Student: The target is a DUF4488 domain-containing protein from Alteromonas, possibly a single domain of it.

Target sequence: MKRAFLTVITVSLILSSNYTIAKTLKSTEYEFIGHWSFSKAETIESFENSEMNEEEVHKFSKILKNQEIVISDGLYSVYPSRGNPIRTHFSLITPPDDEGCFVLQFEDTRIPLDIQQNTFCIREGKLLLPALKGAEEVYNRKL

Starting minibinder: KKKEILWLFAFIFEEVSKSSGWEEEEDEEKEEILFEFLKKLVEALNDIVSGGGSEPSFDELEEVIDELEDNFDEEVVDTVFTALRPTIRKLARK

Predicted complex (target, then binder):
Amino acid sequence: MKRAFLTVITVSLILSSNYTIAKTLKSTEYEFIGHWSFSKAETIESFENSEMNEEEVHKFSKILKNQEIVISDGLYSVYPSRGNPIRTHFSLITPPDDEGCFVLQFEDTRIPLDIQQNTFCIREGKLLLPALKGAEEVYNRKL
Amino acid sequence: KKKEILWLFAFIFEEVSKSSGWEEEEDEEKEEILFEFLKKLVEALNDIVSGGGSEPSFDELEEVIDELEDNFDEEVVDTVFTALRPTIRKLARK
């Protein structure tokens, strides 16, 4: 009786933990879920360390406007410094891999779905949006 | 490339038209400015990524960016660039 009781408790705890972990990871525990703030300085540093030349880095810095990204379950919201946010529904089609990279399928009905797959990465607690020539936009988590 | 510019324009125009800084009476003239900006940007991005055919210099792109900023309220400009960032990332996946 004591051995059967311990076995039942152990199995139940493992199943409950796995179920809770899976649910949490799917909806709230993915590291990319949250509020992310654009880091212009770190983005420029990434551009300088890429295949971009100095002139390309300078020219593209003019389109690097400050913005914030809020990723919630199924909703990708971009907040420019001024103006209305742009919100897009998404689904996760490739979960984060060993390098922290994942793929979101954006679902804006105005645009063909096959051009709305976007790759992002999480590395060292930063959200990284691949840009040109191996450069990345760098975002830091914001509270 | 022309097909991608048309999709970008439709997407950006709809987001911009929601902005409080957009005035309906100037739509046609500002639409032309937006379209020329997107055309130059796509050409410049292709030059950076692949070195394709005839492409404008980055000086010409900078002038078109300045023209965009001169002709639109800051809220509209911020919306344009916010909407464009996913397209820039599409090219980076190459």

Every structure and every change in binding discussed here comes from computation, not measurement. What does the substitution I48Y do in the first trial?

Tutor: It ranks better and becomes the parent sequence. Ile48, in the binder's second helix, lies against the target's Glu56, Phe60, Leu132 and Lys133. Tyrosine keeps those neighbours and adds hydrogen bonds to Glu56 and Lys133, so it probably suits this partly oily, partly charged patch.

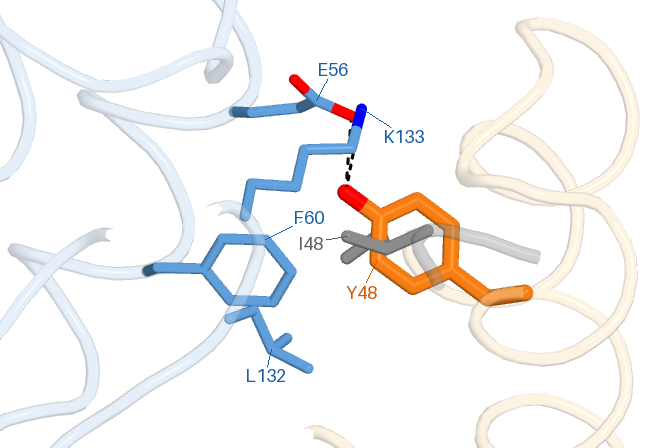
I48Y beside target Glu56, Phe60, Leu132 and Lys133, with the old side chain gray, the new one orange and the target's residues blue. Throughout, dashed lines are the polar contacts of just the one model drawn; the description keeps to bonds found in a majority of the models.

Student: What about K90Y?

Tutor: Predicted binding is stronger, and Tyr90 is kept. In the fourth helix, Lys90 touches target Ile115 and hydrogen-bonds to its backbone. Tyrosine gives up the bond but keeps the contact, and its ring may be a better partner for that nonpolar side chain.

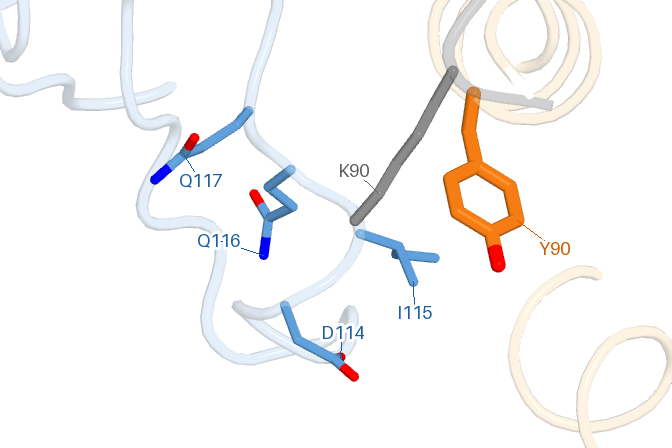
K90Y near target Asp114, Ile115, Gln116 and Gln117.

Student: And F11W+I88F+R93N?

Tutor: It ranks about the same, so the parent sequence stays. Trp11, in the first helix, keeps target Ile111 but loses Arg110. Phe88 reaches target Phe60 and Leu132, where isoleucine only grazes Ile63, while Asn93 loses arginine's hydrogen bond to the target's Gln117 backbone. The binder also shifts, and gains and losses may cancel.

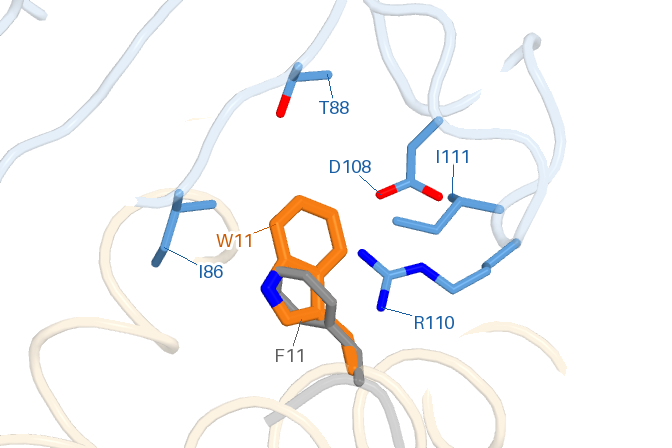
F11W near target Ile86, Asp108, Arg110 and Ile111.

Student: How does E74I fare?

Tutor: It scores below the parent sequence and is dropped. Glu74, in the fourth helix, forms a salt bridge with Arg82 in a target loop. Isoleucine still touches the arginine but cannot pair with its charge, which likely explains the loss.

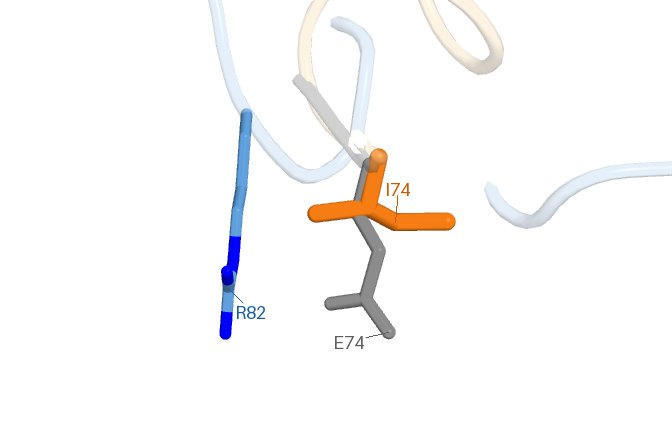
E74I beside target Arg82.

Student: And E74K, at the same position?

Tutor: This is also predicted to bind worse. Lysine replaces the salt bridge with a positive charge close to target Arg82. Both variants keep touching that arginine, suggesting that glutamate's negative charge is what counts, and Glu74 stays.

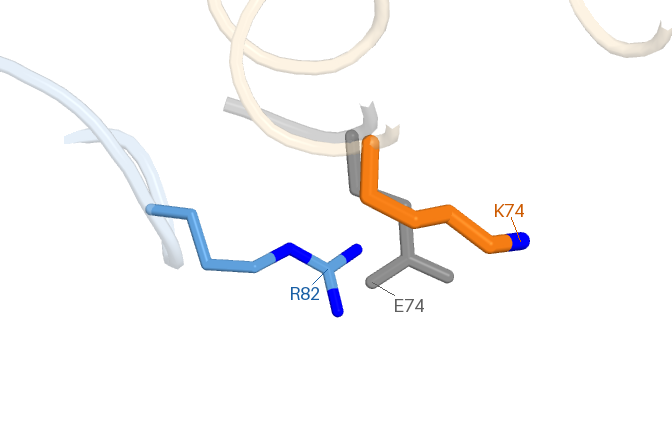
E74K beside target Arg82, with the old binder superimposed on the new pose.

Student: What happens with S19N+Y48I+A92Q?

Tutor: The combination scores above the parent sequence and replaces it. Ser19 has no steady partner, whereas Asn19 hydrogen-bonds to the backbone of target Asn84. Ala92 rests against target Leu132, whereas Gln92 bonds to the backbone at Ala131 and Lys133. Position 48 returns to isoleucine, losing its hydrogen bond to target Glu56 and retaining only Leu132. The new amides may outweigh that loss, but no substitution can be credited alone.

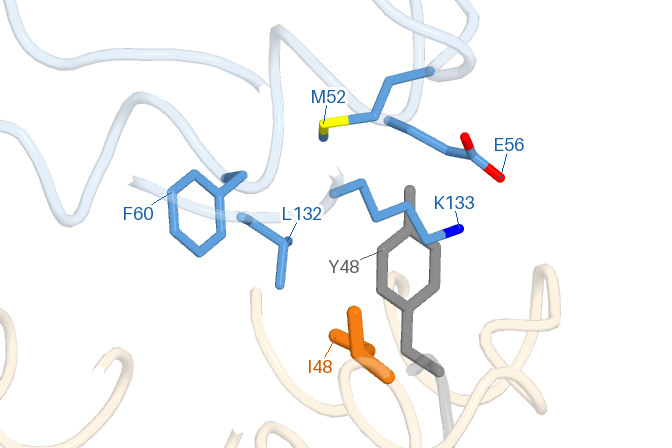
Y48I near target Glu56, Phe60, Leu132 and Lys133.

Student: Where does R89I+Y90L land?

Tutor: Far below the parent sequence, and it is discarded. Arg89 hydrogen-bonds to target Asn118 and lies along Phe120 and Pro130, while Tyr90 covers Ile111, Ile115 and Gln116. The variant cannot be placed reliably, but smaller, wholly nonpolar side chains plausibly lack the reach and hydrogen bonding needed here.

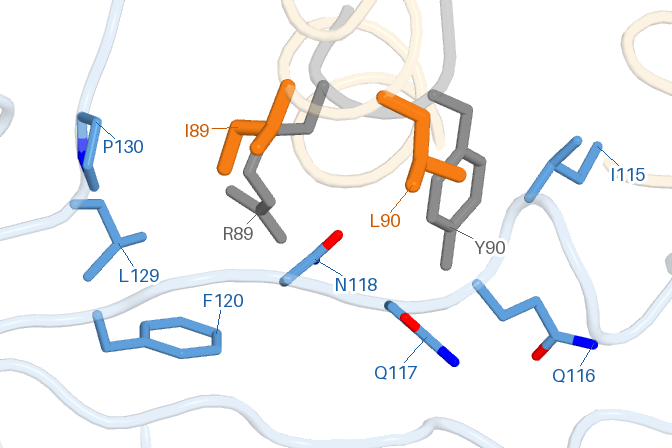
R89I+Y90L near target Ile115, Gln116, Asn118, Phe120 and Pro130.

Student: What does W7R+N19D do?

Tutor: Predicted binding is much weaker, so neither is kept. Trp7 sits against target Ile111 and Pro112, and Asn19 bonds to the target's Asn84 backbone. No dependable arrangement emerges for the variant. A charge beside nonpolar residues could be responsible, as could losing asparagine's hydrogen-bond donor.

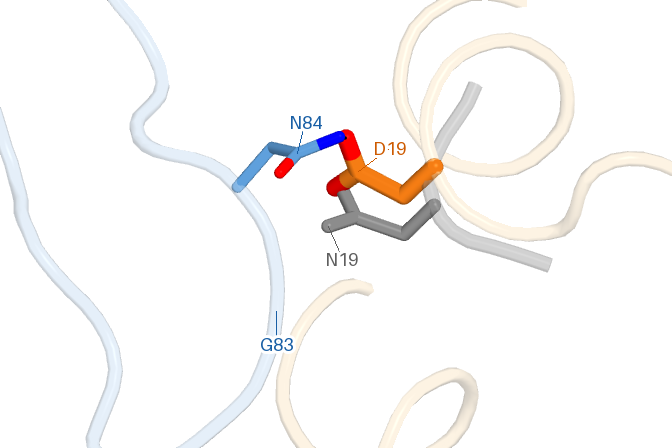
N19D beside target Gly83 and Asn84.

Student: And V49E+R85E?

Tutor: It ranks far worse and is set aside. Val49 only brushes target Leu132, and Glu49 finds no lasting partner. Arg85, in the fourth helix, forms a salt bridge with target Glu137 and hydrogen-bonds to Tyr139 and the Lys65 backbone. Glu85 instead bonds to target Gln67 and Tyr76, and the binder moves. Losing arginine's network is the likelier cause, though this trial cannot separate the two.

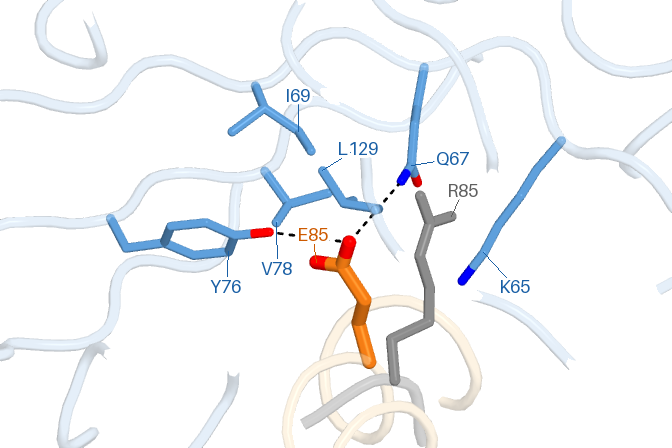
R85E near target Lys65, Gln67 and Tyr76, with the old binder superimposed on the new pose.

Student: How does I88F do by itself?

Tutor: It is predicted to bind worse, so Ile88 remains. Isoleucine touches target Phe60, and phenylalanine touches both Phe60 and Ile63. The contacts do not explain the decline, but they show that touching more of the target need not help.

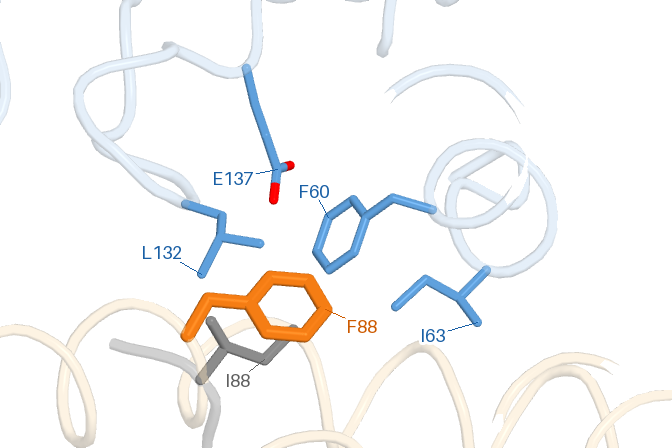
I88F near target Phe60, Ile63 and Leu132.

Student: What about E15N+R93E?

Tutor: The pair scores far below the parent sequence and is rejected. Glu15 lies against target Ile86 and forms a salt bridge with Arg110; Arg93 touches Ile115 and bonds to the Gln117 backbone. The variant's placement is uncertain. Asparagine cannot form that salt bridge, and glutamate cannot donate a hydrogen bond, so either could contribute.

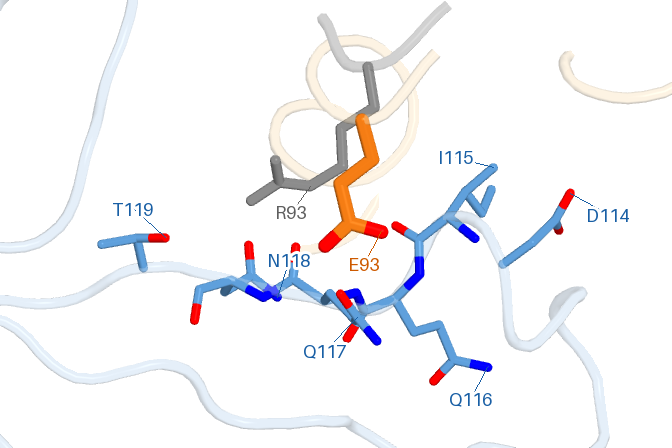
R93E near target Asp114, Ile115 and Gln117, with the variant superimposed on the earlier design's pose.

Student: What does D59E change?

Tutor: Predicted binding weakens, and Asp59 is retained. From the third helix, aspartate forms a salt bridge with target Lys59, which glutamate hardly reaches. Nearby contacts go too, including binder Phe58 with target Met52. The charge is the same, so the extra length probably misplaces it.

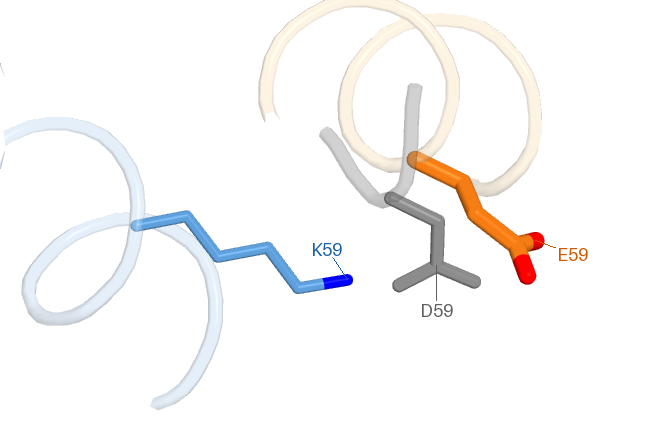
D59E beside target Lys59.

Student: And F58K+D66E+T82L?

Tutor: This ranks far worse, leaving the parent sequence in place. Phe58 nestles among target Met52, Glu56, Lys59 and Leu132, and Asp66 pairs with Lys62. Thr82 bonds to target Gln67 while touching Val78, Pro80 and Ile86. With no trustworthy complex for the variant, the lost ring, longer acid and lost hydroxyl all remain suspects.

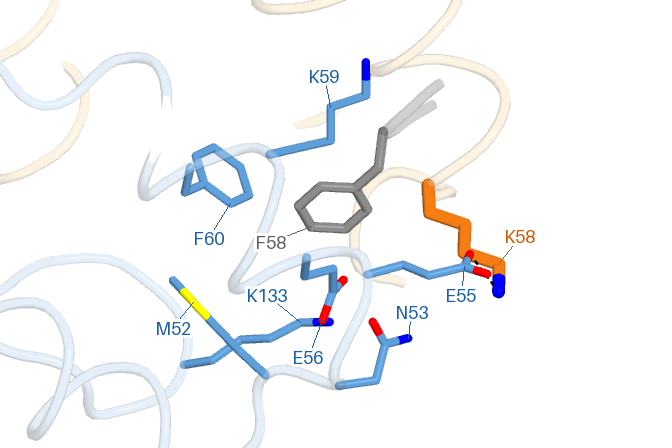
F58K near target Met52, Glu56, Lys59 and Phe60.

Student: How does R85K compare?

Tutor: It is predicted to bind far worse, and Arg85 stays. Besides its salt bridge and hydrogen bonds, arginine fits against target Phe38, Leu64 and Gln67. The lysine variant has no reliable position on the target despite keeping the charge. Together with the Glu85 variant, this suggests the site needs arginine's flat guanidinium group, which can donate hydrogen bonds in several directions.

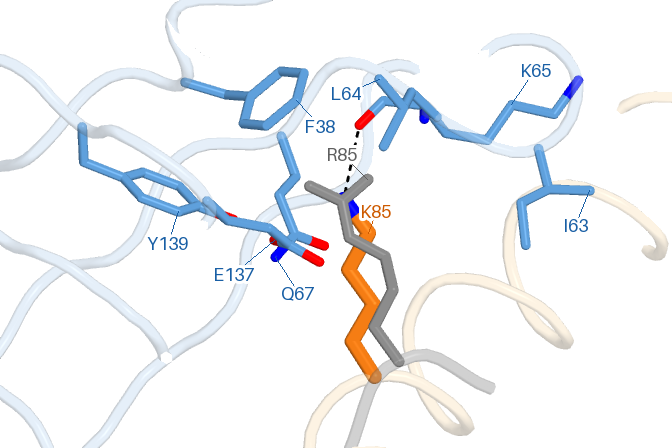
R85K near target Phe38, Lys65, Gln67, Glu137 and Tyr139.

Student: What comes of N19T+F81Y+T82L?

Tutor: It scores far below the parent sequence and is not kept. The substitutions replace Asn19, bonded to target Asn84; Phe81, resting on Ile63 and Lys65; and Thr82, bonded to Gln67. The complex is too uncertain to interpret. Both variants carrying T82L fall sharply, which casts suspicion on it without isolating it.

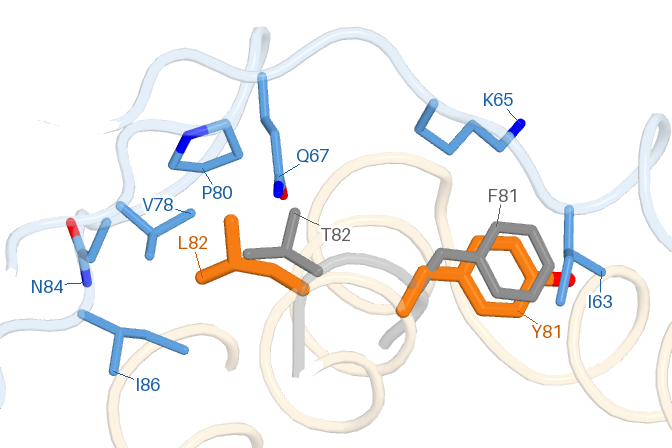
F81Y+T82L near target Ile63, Lys65, Gln67, Val78 and Pro80.

Student: And W7A?

Tutor: It ranks better and becomes the parent sequence. Trp7 presses against target Ile111 and Pro112, which alanine only skims. However, binder Glu4 and Leu8 now reach target Ile115, although Glu4 also nears the like charge of Asp114. Removing the bulky ring may let the first helix settle more favorably.

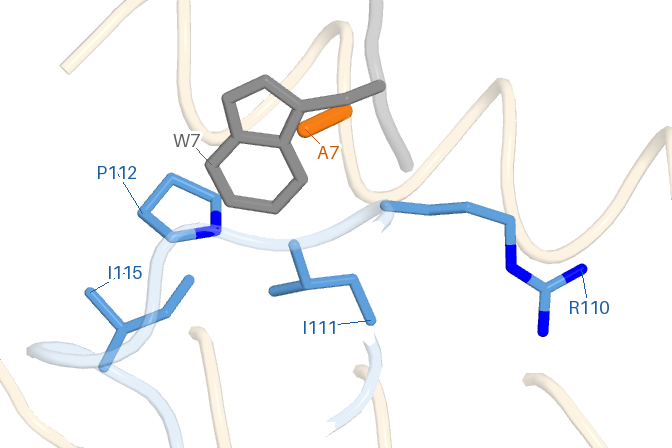
W7A near target Arg110, Ile111, Pro112 and Ile115.

Student: What does E62S do?

Tutor: Predicted binding is essentially unchanged, so Glu62 stays. Glutamate touches target Lys59 and forms a salt bridge with Lys62. Serine keeps the Lys59 contact and hydrogen-bonds to Lys62, which seems to be enough, perhaps because binder Asp66 also pairs with that lysine in the parent sequence.

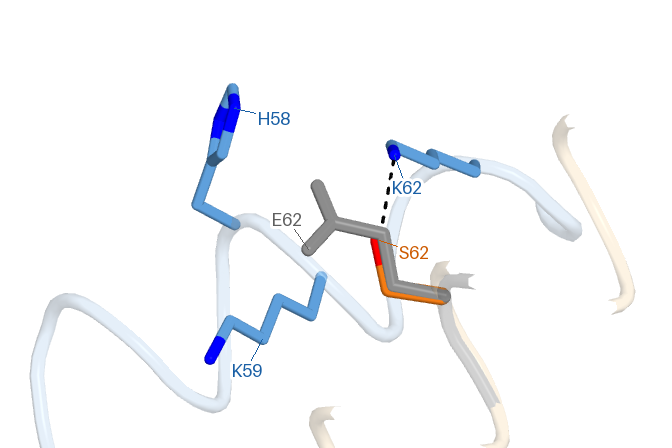
E62S near target His58, Lys59 and Lys62.

Student: How about E14D+R93N?

Tutor: It is predicted to bind better, and both are carried forward. Asp14 preserves glutamate's salt bridge with target Arg110. Arg93 bonds to both the side chain and backbone of target Gln117, while Asn93 bonds to the backbone at Ile115 and Gln117. Shorter side chains may hold such contacts with less loss of freedom. Neither is isolated, though, and R93N also appears in an earlier combination that ranks level.

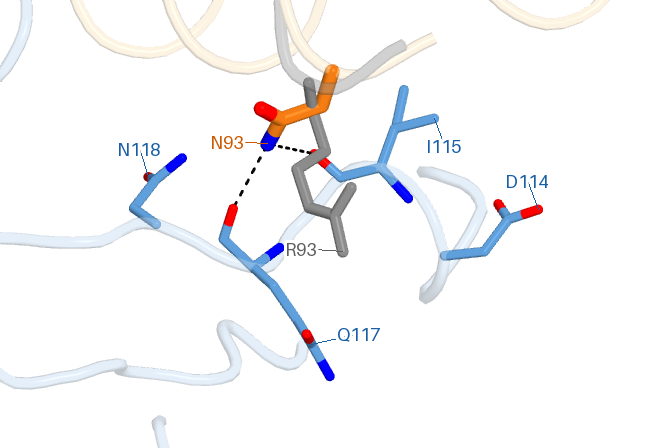
R93N near target Asp114, Ile115, Gln117 and Asn118.

Student: And T79V?

Tutor: It scores level with the parent sequence and is not adopted. Thr79, in the fourth helix, only grazes target Arg82 and Ile86, and valine does much the same while also brushing Pro80. The hydroxyl appears to matter little at this fringe position.

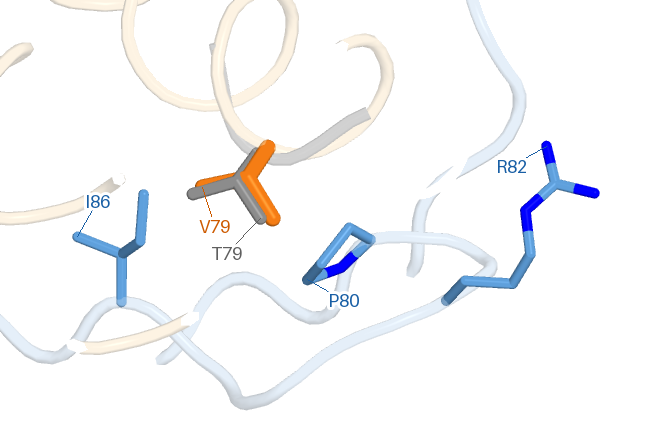
T79V near target Pro80, Arg82 and Ile86.

Student: Which design is best overall?

Tutor: The one carrying W7A+E14D+S19N+K90Y+A92Q+R93N, with position 48 back at isoleucine. It ranks far better than the start, and its interface is predicted with confidence.

Final sequence: KKKEILALFAFIFDEVSKNSGWEEEEDEEKEEILFEFLKKLVEALNDIVSGGGSEPSFDELEEVIDELEDNFDEEVVDTVFTALRPTIRYLQNK

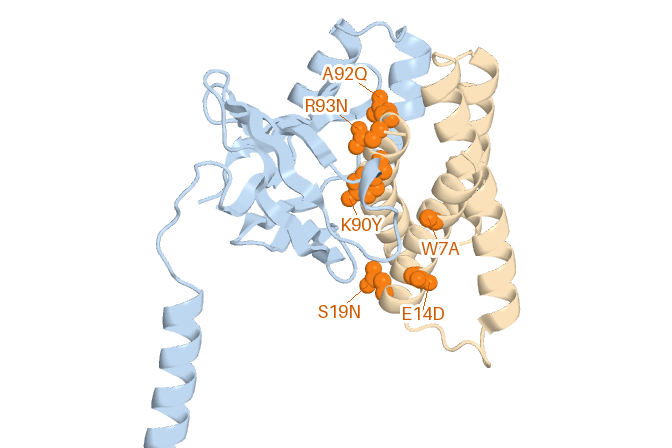
The final complex, with the target pale blue, the binder pale orange and side chains that differ from the start as orange spheres.

Student: So what does this target want from a binder?

Tutor: The predictions favor an interface built around the binder's fourth helix. The clearest requirement is Arg85, reaching target Glu137, Tyr139 and the Lys65 backbone. Tyrosine is favored at 90, against target Ile115, and isoleucine over phenylalanine at 88, against Phe60. Binder Phe58, Phe81, Thr82 and Arg89 also look worth keeping, though they change only in combinations.

The predictions also favor acids facing the target's basic residues: Glu74 at Arg82, the short Asp59 at Lys59 and, less certainly, Asp14 and Glu15 at Arg110. Amides at binder positions 19, 92 and 93 bond to the target's backbone and appear in improved combinations. Position 7 does better with alanine than tryptophan, while 62 tolerates serine and 79 valine.

What they disfavor is removing or reversing the charge at 74, adding bulk at 88, and assuming that equal charges are interchangeable, as lysine at 85 and glutamate at 59 both show.